The target is a bacteriocin-protection protein of the YdeI/OmpD-associated family, from Nocardiaceae.

Target sequence: MERRNTVERPIVHFDTGAQFRDWLADNHGRTEGVWVKIAKKSSAYSSLSYEDAVNAALCYGWIDGQARRLDDDFYLQGFTPRRARSPWSMSNVRRVEVLAQQGLIAPAGQAEIDRAKADGRWDRALAGPSA

Starting minibinder sequence: SFFIDQYIVTITLKDGNAILSIANGNGTWNTPVPQEMMNILFEISDALVAKDQKALDAAMQELKDAFPQYDVESEAGTDDDGNDYLRVTLTKRQ

Folding the sequences together gives this model.
Amino acid sequence: MERRNTVERPIVHFDTGAQFRDWLADNHGRTEGVWVKIAKKSSAYSSLSYEDAVNAALCYGWIDGQARRLDDDFYLQGFTPRRARSPWSMSNVRRVEVLAQQGLIAPAGQAEIDRAKADGRWDRALAGPSA
Amino acid sequence: SFFIDQYIVTITLKDGNAILSIANGNGTWNTPVPQEMMNILFEISDALVAKDQKALDAAMQELKDAFPQYDVESEAGTDDDGNDYLRVTLTKRQ
């Protein structure tokens, strides 16, 4: 008798976007994603910022998802790989352009950009939010 | 920070906690919000979990004050599973 195993989404704390990029270098194949701890404004603790986390994820073709309360000091921000047909936003295109100028886009991230360009999602994003 | 035409934020109360789902006006949630907006959204969620109407009203006003380029509306409801939610919609003014 075999039980079906589920892969739990890990919860990880980072101090910097670079630390999250380093984690993604080894872990971007995890389809279950990750919960990233983000320090609340009132917390005495620190973490990478929400924006730094989004930028790190984009370097590897990952995207932010749901967020969840954790406690008085942190909330959880979900990140997962993009799905094959995941829409692109203008803001994500602009973020990726800056990251590319900084040399930070990894091969997995470039592959997602290339797919979006090939299937029209990139050009739709550039046309604006109504596209 | 990047500003888009609409944010749709659903804060669902489940098992004494809150889950935040954020989408743009096309129903996709791949658009990051500004850091200040995320901070205020978690103040709203804390107020909802605590059932603190004064804190909720203050955080909603803070959201309006911080993003005057948006009309901010909210709608309370209960989903089919019996979970209460607050849906906050920020729509860019013309």
């Amino acid at each position: 008798m075999e039980r079906r195993n589920t892969v739990e989404r890990p919860i990880v704390h980072f101090d910097t976007g670079a630390q999250f990029r380093d984690w993604l270098a080894d872990n971007h194949g995890r389809t279950e994603g990750v919960w990233v701890k983000i320090a609340k404004k009132s917390s005495a603790y620190s973490s990478l910022s929400y924006e730094d986390a989004v930028n790190a994820a984009l370097c590897y073709g990952w995207i932010d998802g749901q967020a969840r309360r954790l406690d008085d000091d942190f909330y959880l921000q979900g990140f997962t790989p993009r799905r094959a047909r995941s829409p692109w936003s203008m803001s994500n295109v602009r973020r990726v352009e800056v990251l590319a100028q900084q040399g930070l886009i990894a091969p997995a991230g470039q592959a997602e950009i290339d797919r979006a360009k090939a299937d029209g999602r990139w050009d739709r994003a550039l046309a604006g939010p109504s596209a | 920070s990047f500003f888009i035409d609409q944010y749709i934020v659903t804060i669902t109360l489940k098992d004494g906690n809150a889950i935040l789902s954020i989408a743009n006006g096309n129903g996709t949630w791949n658009t990051p919000v500004p850091q200040e907006m995320m901070n205020i959204l978690f103040e709203i969620s804390d107020a909802l979990v605590a059932k603190d109407q004064k804190a909720l009203d203050a955080a909603m006003q803070e959201l309006k004050d911080a993003f005057p380029q948006y009309d901010v509306e909210s709608e309370a409801g209960t989903d089919d599973d019996g979970n209460d939610y607050l849906r906050v919609t920020l729509t860019k003014r013309q």

All structures and binding effects here are computed rather than measured, so they may be mistaken.

Problem: Binder L20, in strand 2, pairs its backbone with target A67 and rests against it. What does L20R do?

Solution: Predicted affinity falls sharply, and the model finds no reliable binding mode. A long, charged side chain probably suits the small, nonpolar A67 poorly, especially near the target's arginines. The starting design remains the parent sequence.

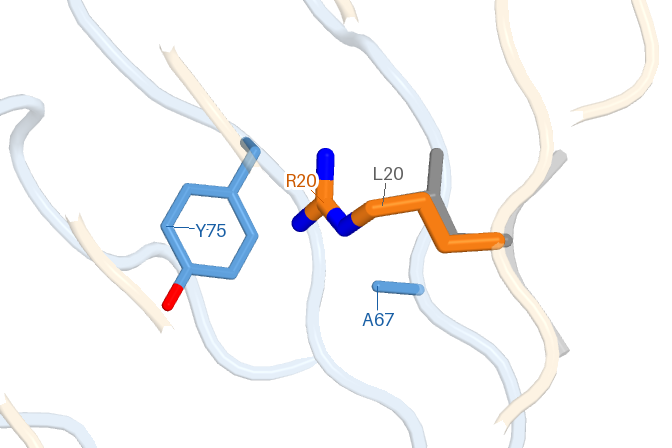
L20R near target A67 and Y75, with the old side chain gray, the new one orange and target residues blue. These views use one predicted model apiece and draw its polar contacts as dashes; a bond that most other predictions lack is treated as absent in the text.

Problem: Binder N17, in strand 2, touches target R69 and hydrogen-bonds to its backbone, while S45 in helix 1 only grazes it. How does N17H/S45E fare?

Solution: This variant is far less likely to bind, by the model, and cannot be placed with confidence. Disturbing the asparagine's hydrogen bond could be responsible, but the substitutions are not tested separately. Neither is kept.

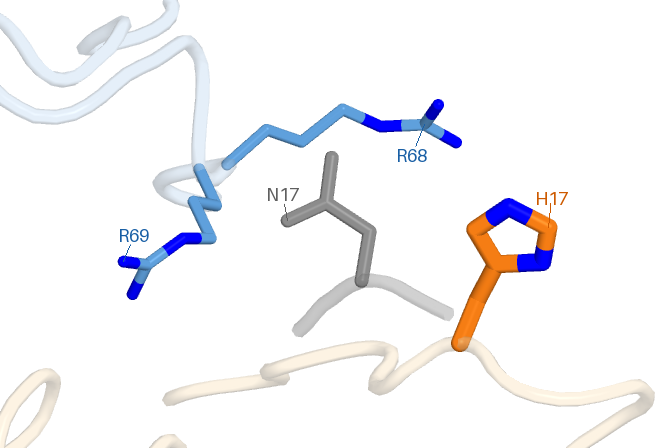
N17H beside target R68 and R69.

Problem: In binder helix 1, F42 lies against target A67, R68, R69 and Y75, while E43 makes no lasting contact. What follows from F42Y/E43N?

Solution: The pair is computed to be strongly unfavorable and is dropped. No dependable complex emerges. An added hydroxyl may crowd position 42, although losing an acid near this basic surface could also matter.

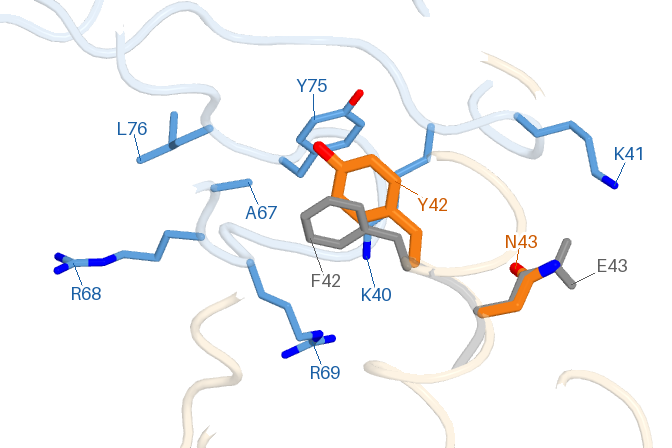
F42Y/E43N overlaid on the parent's pose, with target K40, K41, A67, R68, R69 and Y75.

Problem: Binder V49, in helix 1, leans on target R69. What is the effect of V49Q?

Solution: Predicted affinity is much lower, so valine stays. The binder's placement becomes uncertain, leaving no contacts to explain the loss.

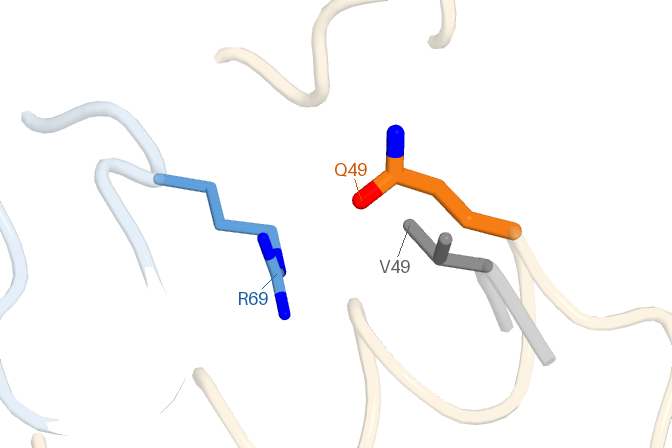
V49Q next to target R69.

Problem: Binder F3, in the N-terminal loop, has no persistent contact with the target. How does F3L compare?

Solution: Predicted affinity rises greatly, and F3L enters the parent sequence. Leucine makes no lasting contact either, but binder P32 now meets target D64, and binder Q35 hydrogen-bonds to the backbone of target E51. The benefit is presumably indirect, perhaps through how the binder settles.

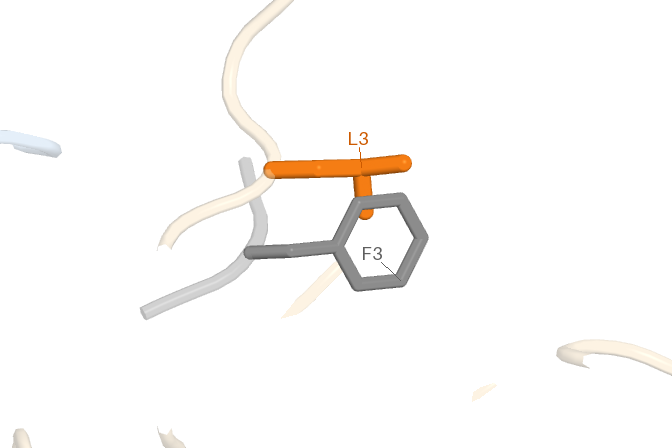
F3L, with no target residue near enough to be drawn.

Problem: Binder T28 sits in a loop against target P87. What happens with T28F?

Solution: Predicted affinity decreases steeply, and threonine is retained. Phenylalanine finds no stable partner, and the recently gained contacts with target D64 and E51 disappear, suggesting that the loop shifts.

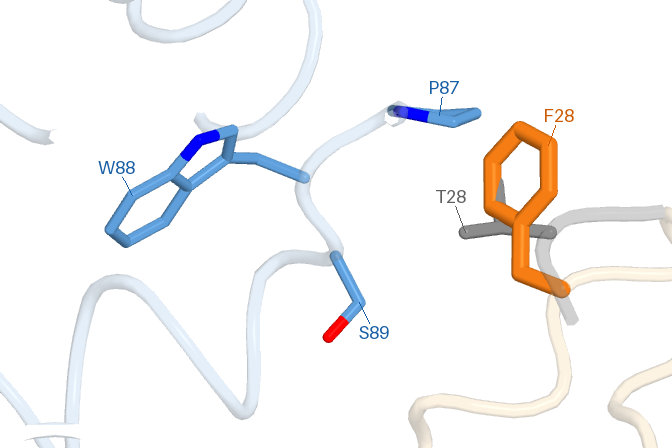
T28F near target P87, W88 and S89.

Problem: Binder F42 reaches from helix 1 to target A67, R68, R69 and Y75. What does F42V do?

Solution: The substitution is computed to be favorable and joins the parent sequence. Valine touches target K40 and Y75, while binder Q35 stops resting on target Y50. A compact nonpolar side chain may let the helix sit more comfortably, despite reaching less of the target.

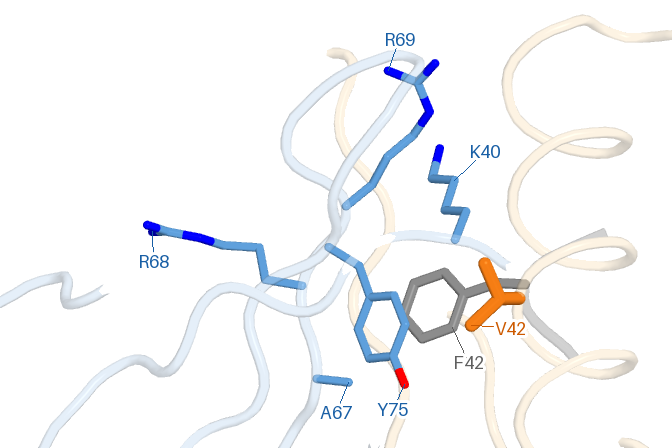
F42V among target K40, A67, R68, R69 and Y75.

Problem: Binder M38, in helix 1, nestles against target Y50 and Y75. How does M38L fare?

Solution: By the model, the variant is much less likely to bind, so methionine stays. Leucine still touches both tyrosines, and some contacts form elsewhere, but the binder's preceding loop loses its contact with target S89 and its hydrogen bonds to S91 and R95. Flexible methionine may fit the rings in a way that branched leucine cannot without displacing that loop.

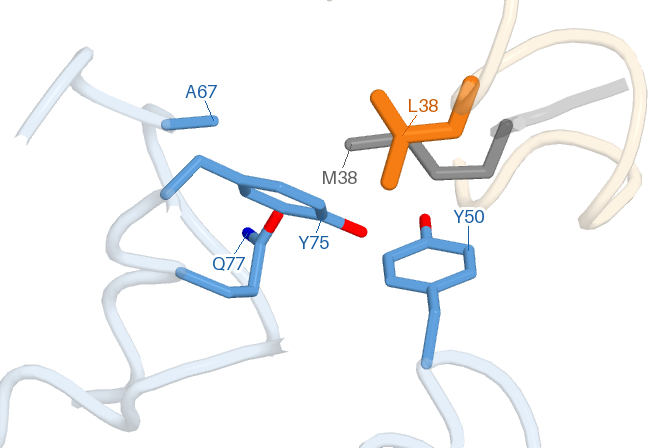
M38L with target Y50, A67, Y75 and Q77.

Problem: Binder S21, in strand 2, hydrogen-bonds to target Q66. What comes of S21G?

Solution: Predicted affinity is about the same, and the parent sequence stands. Glycine gives up the bond, which may be worth little because water can replace it.

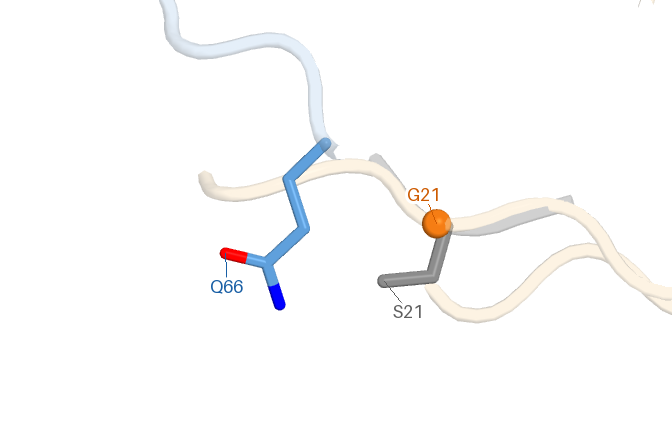
S21G beside target Q66.

Problem: Binder L20 pairs with target A67, and binder loop residue N26 brushes target G128 and P129. What does L20I/N26E do?

Solution: The pair is computed to be neutral and is not adopted. Isoleucine preserves the backbone bond and packing, E26 settles against target P129, and binder Q35 again rests on target Y50. Another aliphatic, strand-friendly residue seems acceptable at position 20.

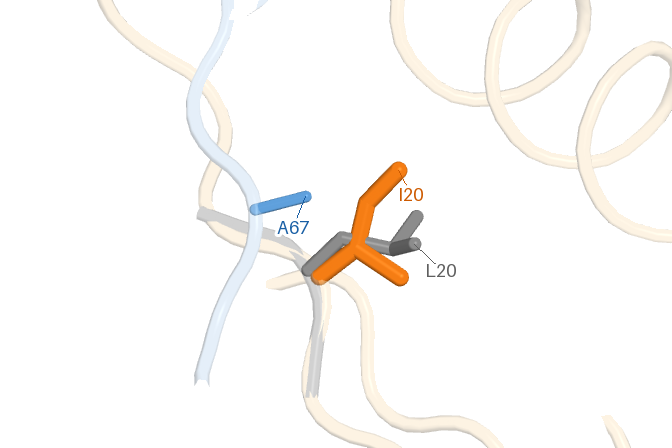
L20I against target A67.

Problem: In the current parent sequence, binder loop residue T28 contacts target S89. How does T28Y compare?

Solution: Predicted affinity holds steady, and threonine stays. Tyrosine lies against target P87, perhaps trading one contact for another. Its different outcome from phenylalanine could reflect the hydroxyl or the changed parent sequence.

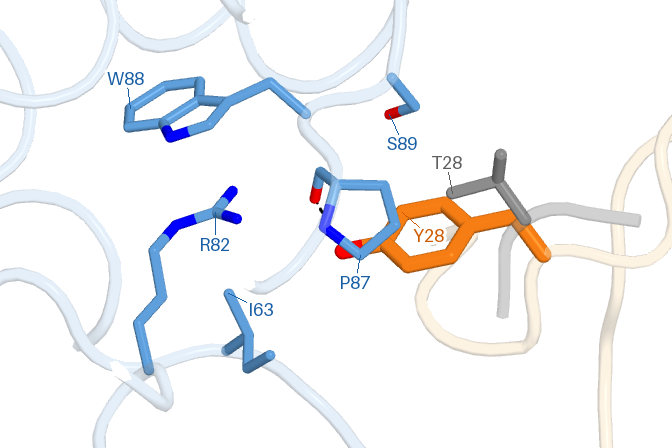
T28Y with target I63, R82, P87, W88 and S89.

Problem: Binder I4, in the N-terminal loop, skims target S91, while V49 in helix 1 rests on target R69. What results from I4E/V49Y?

Solution: Predicted affinity increases, and both substitutions are carried forward. E4 contacts target M90 and S91 and hydrogen-bonds to their backbone, while Y49 still meets R69. Binder F2 gains a backbone bond to target S91 and binder T31 reaches target S89, though binder N17 loses its packing against R69. Glutamate plausibly caps the start of the target helix, but neither substitution can be credited alone.

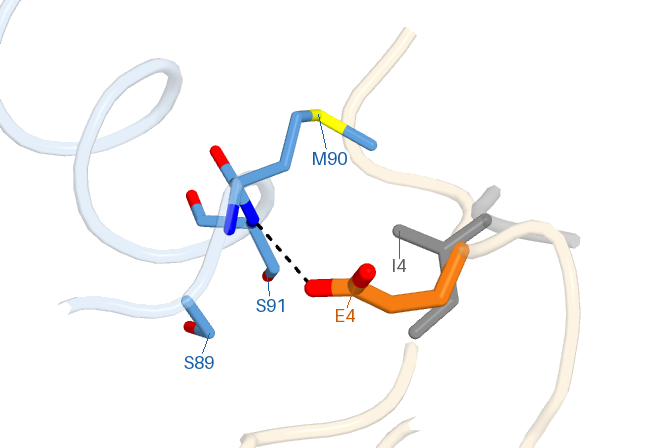
I4E near target S89, M90 and S91.

Problem: The binder's terminal S1 lightly touches target M90 and R94, and its L20 pairs with target A67. What is the effect of S1M/L20P?

Solution: Predicted affinity is lower, and the variant is set aside. M1 has no lasting contact, and neighboring contacts rearrange. P20 still touches target A67 but loses the backbone bond. Proline lacks an amide hydrogen for strand pairing, a likely cause, though S1M may contribute.

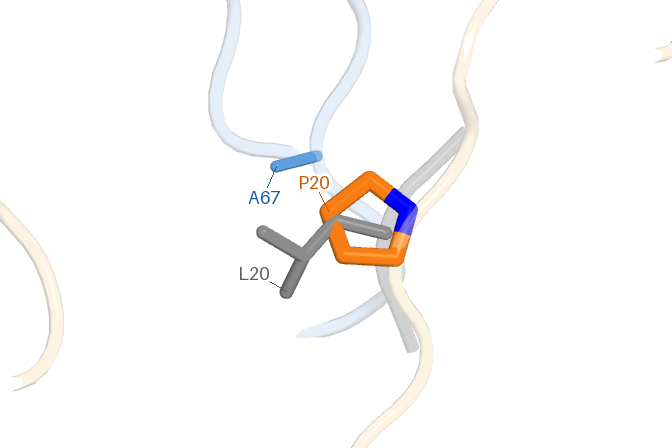
L20P against target A67.

Problem: Binder Q35, in helix 1, hydrogen-bonds to the backbone of target Y50 and E51. What happens with Q35H?

Solution: The variant is about as likely to bind, by the model, and is not kept. Histidine touches target S49 instead, suggesting that glutamine's bonds are replaceable.

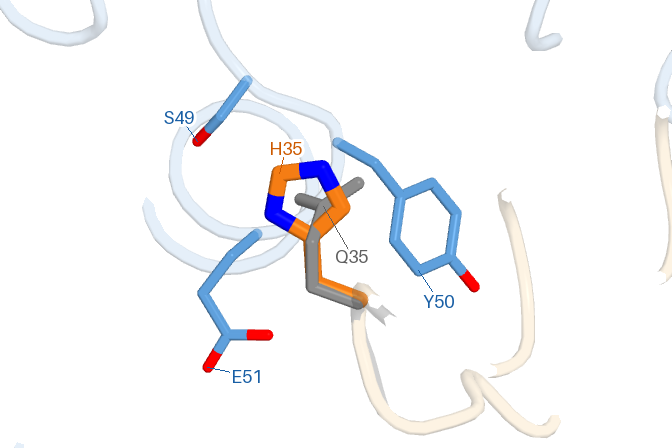
Q35H near target S49, Y50 and E51.

Problem: Binder A18, in strand 2, shares a backbone hydrogen bond with target R69. How does A18L fare?

Solution: Predicted affinity hardly moves, so alanine remains. Leucine keeps the bond and adds packing against R69, and binder D46 presses on target K40, but binder N17 loses its hydrogen bond. These changes may cancel.

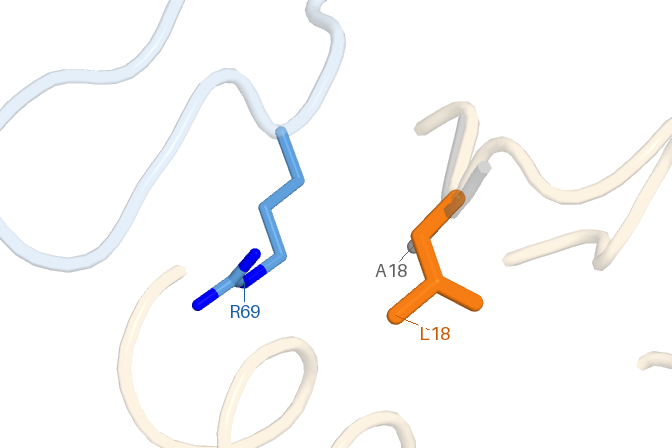
A18L beside target R69.

Problem: Binder Y49, in helix 1, lies against target R69. What does Y49N do?

Solution: The substitution is computed to be neutral, and tyrosine stays. Asparagine also touches R69, so a ring appears unnecessary. Polarity alone therefore cannot readily explain the glutamine result in the earlier parent sequence.

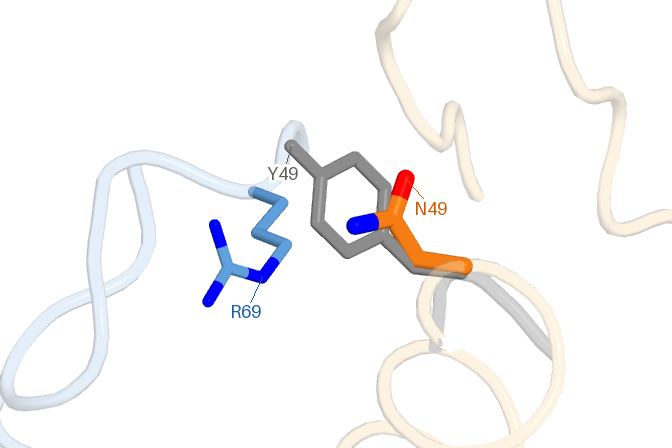
Y49N next to target R69.

Problem: In the binder's loops, F2 touches target R94, R95 and V98 and bonds through its backbone to S91, while P34 grazes target R95. What follows from F2I/P34I?

Solution: Predicted affinity is essentially unchanged, and neither is adopted. I2 keeps all but the V98 contact, and I34 only brushes target E51 and R95. Isoleucine may cover the arginines' nonpolar stems adequately at position 2.

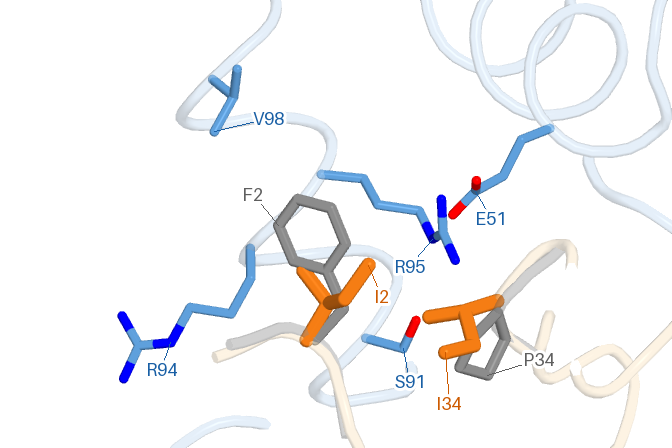
F2I/P34I with target E51, S91, R94, R95 and V98.

Problem: Binder I19, in strand 2, rests against target Q66. How does I19H compare?

Solution: Predicted affinity stays level, and isoleucine is retained. Histidine meets target R68 instead, binder N17 regains packing against target R69, and binder F2 loses its bond to target S91. The exchange appears roughly even.

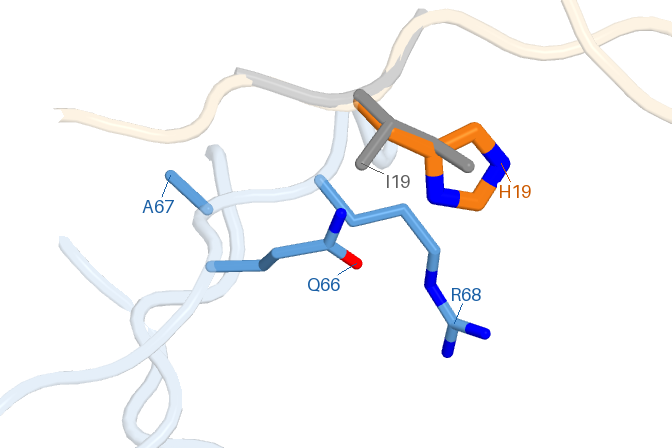
I19H near target Q66, A67 and R68.

The best-ranked design carries F3L/I4E/F42V/V49Y, with a confidently modelled interface and much higher predicted affinity than the start.

Final sequence: SFLEDQYIVTITLKDGNAILSIANGNGTWNTPVPQEMMNILVEISDALYAKDQKALDAAMQELKDAFPQYDVESEAGTDDDGNDYLRVTLTKRQ

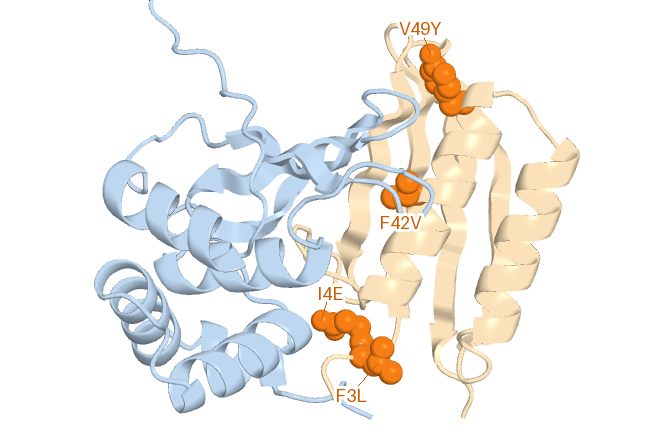
The final complex, with the target pale blue, the binder pale orange and side chains that differ from the start as orange spheres.

The predictions favor a binder whose strand 2 pairs with target A67 and R69 through the backbone at positions 20 and 18, with leucine or isoleucine at 20. In binder helix 1, they favor methionine at 38 against target Y50 and Y75, and compact valine at 42. Binder D46 forms salt bridges with target K40 and R69, and the binder loop from N30 to V33 contacts target Y50, D64, N92 and R95, though these binder positions are never varied. Near the binder's N-terminus, the favored pattern is a hydrophobic residue at 2, leucine at 3 and glutamate at 4 facing target M90 and S91, the last supported only together with V49Y.

Binder positions 18, 19, 21 and 35 tolerate the replacements tried, while 28 and 49 give mixed results. The predictions argue against L20R, M38L, T28F and V49Q in the backgrounds tested, and against the pairs N17H/S45E, F42Y/E43N and S1M/L20P.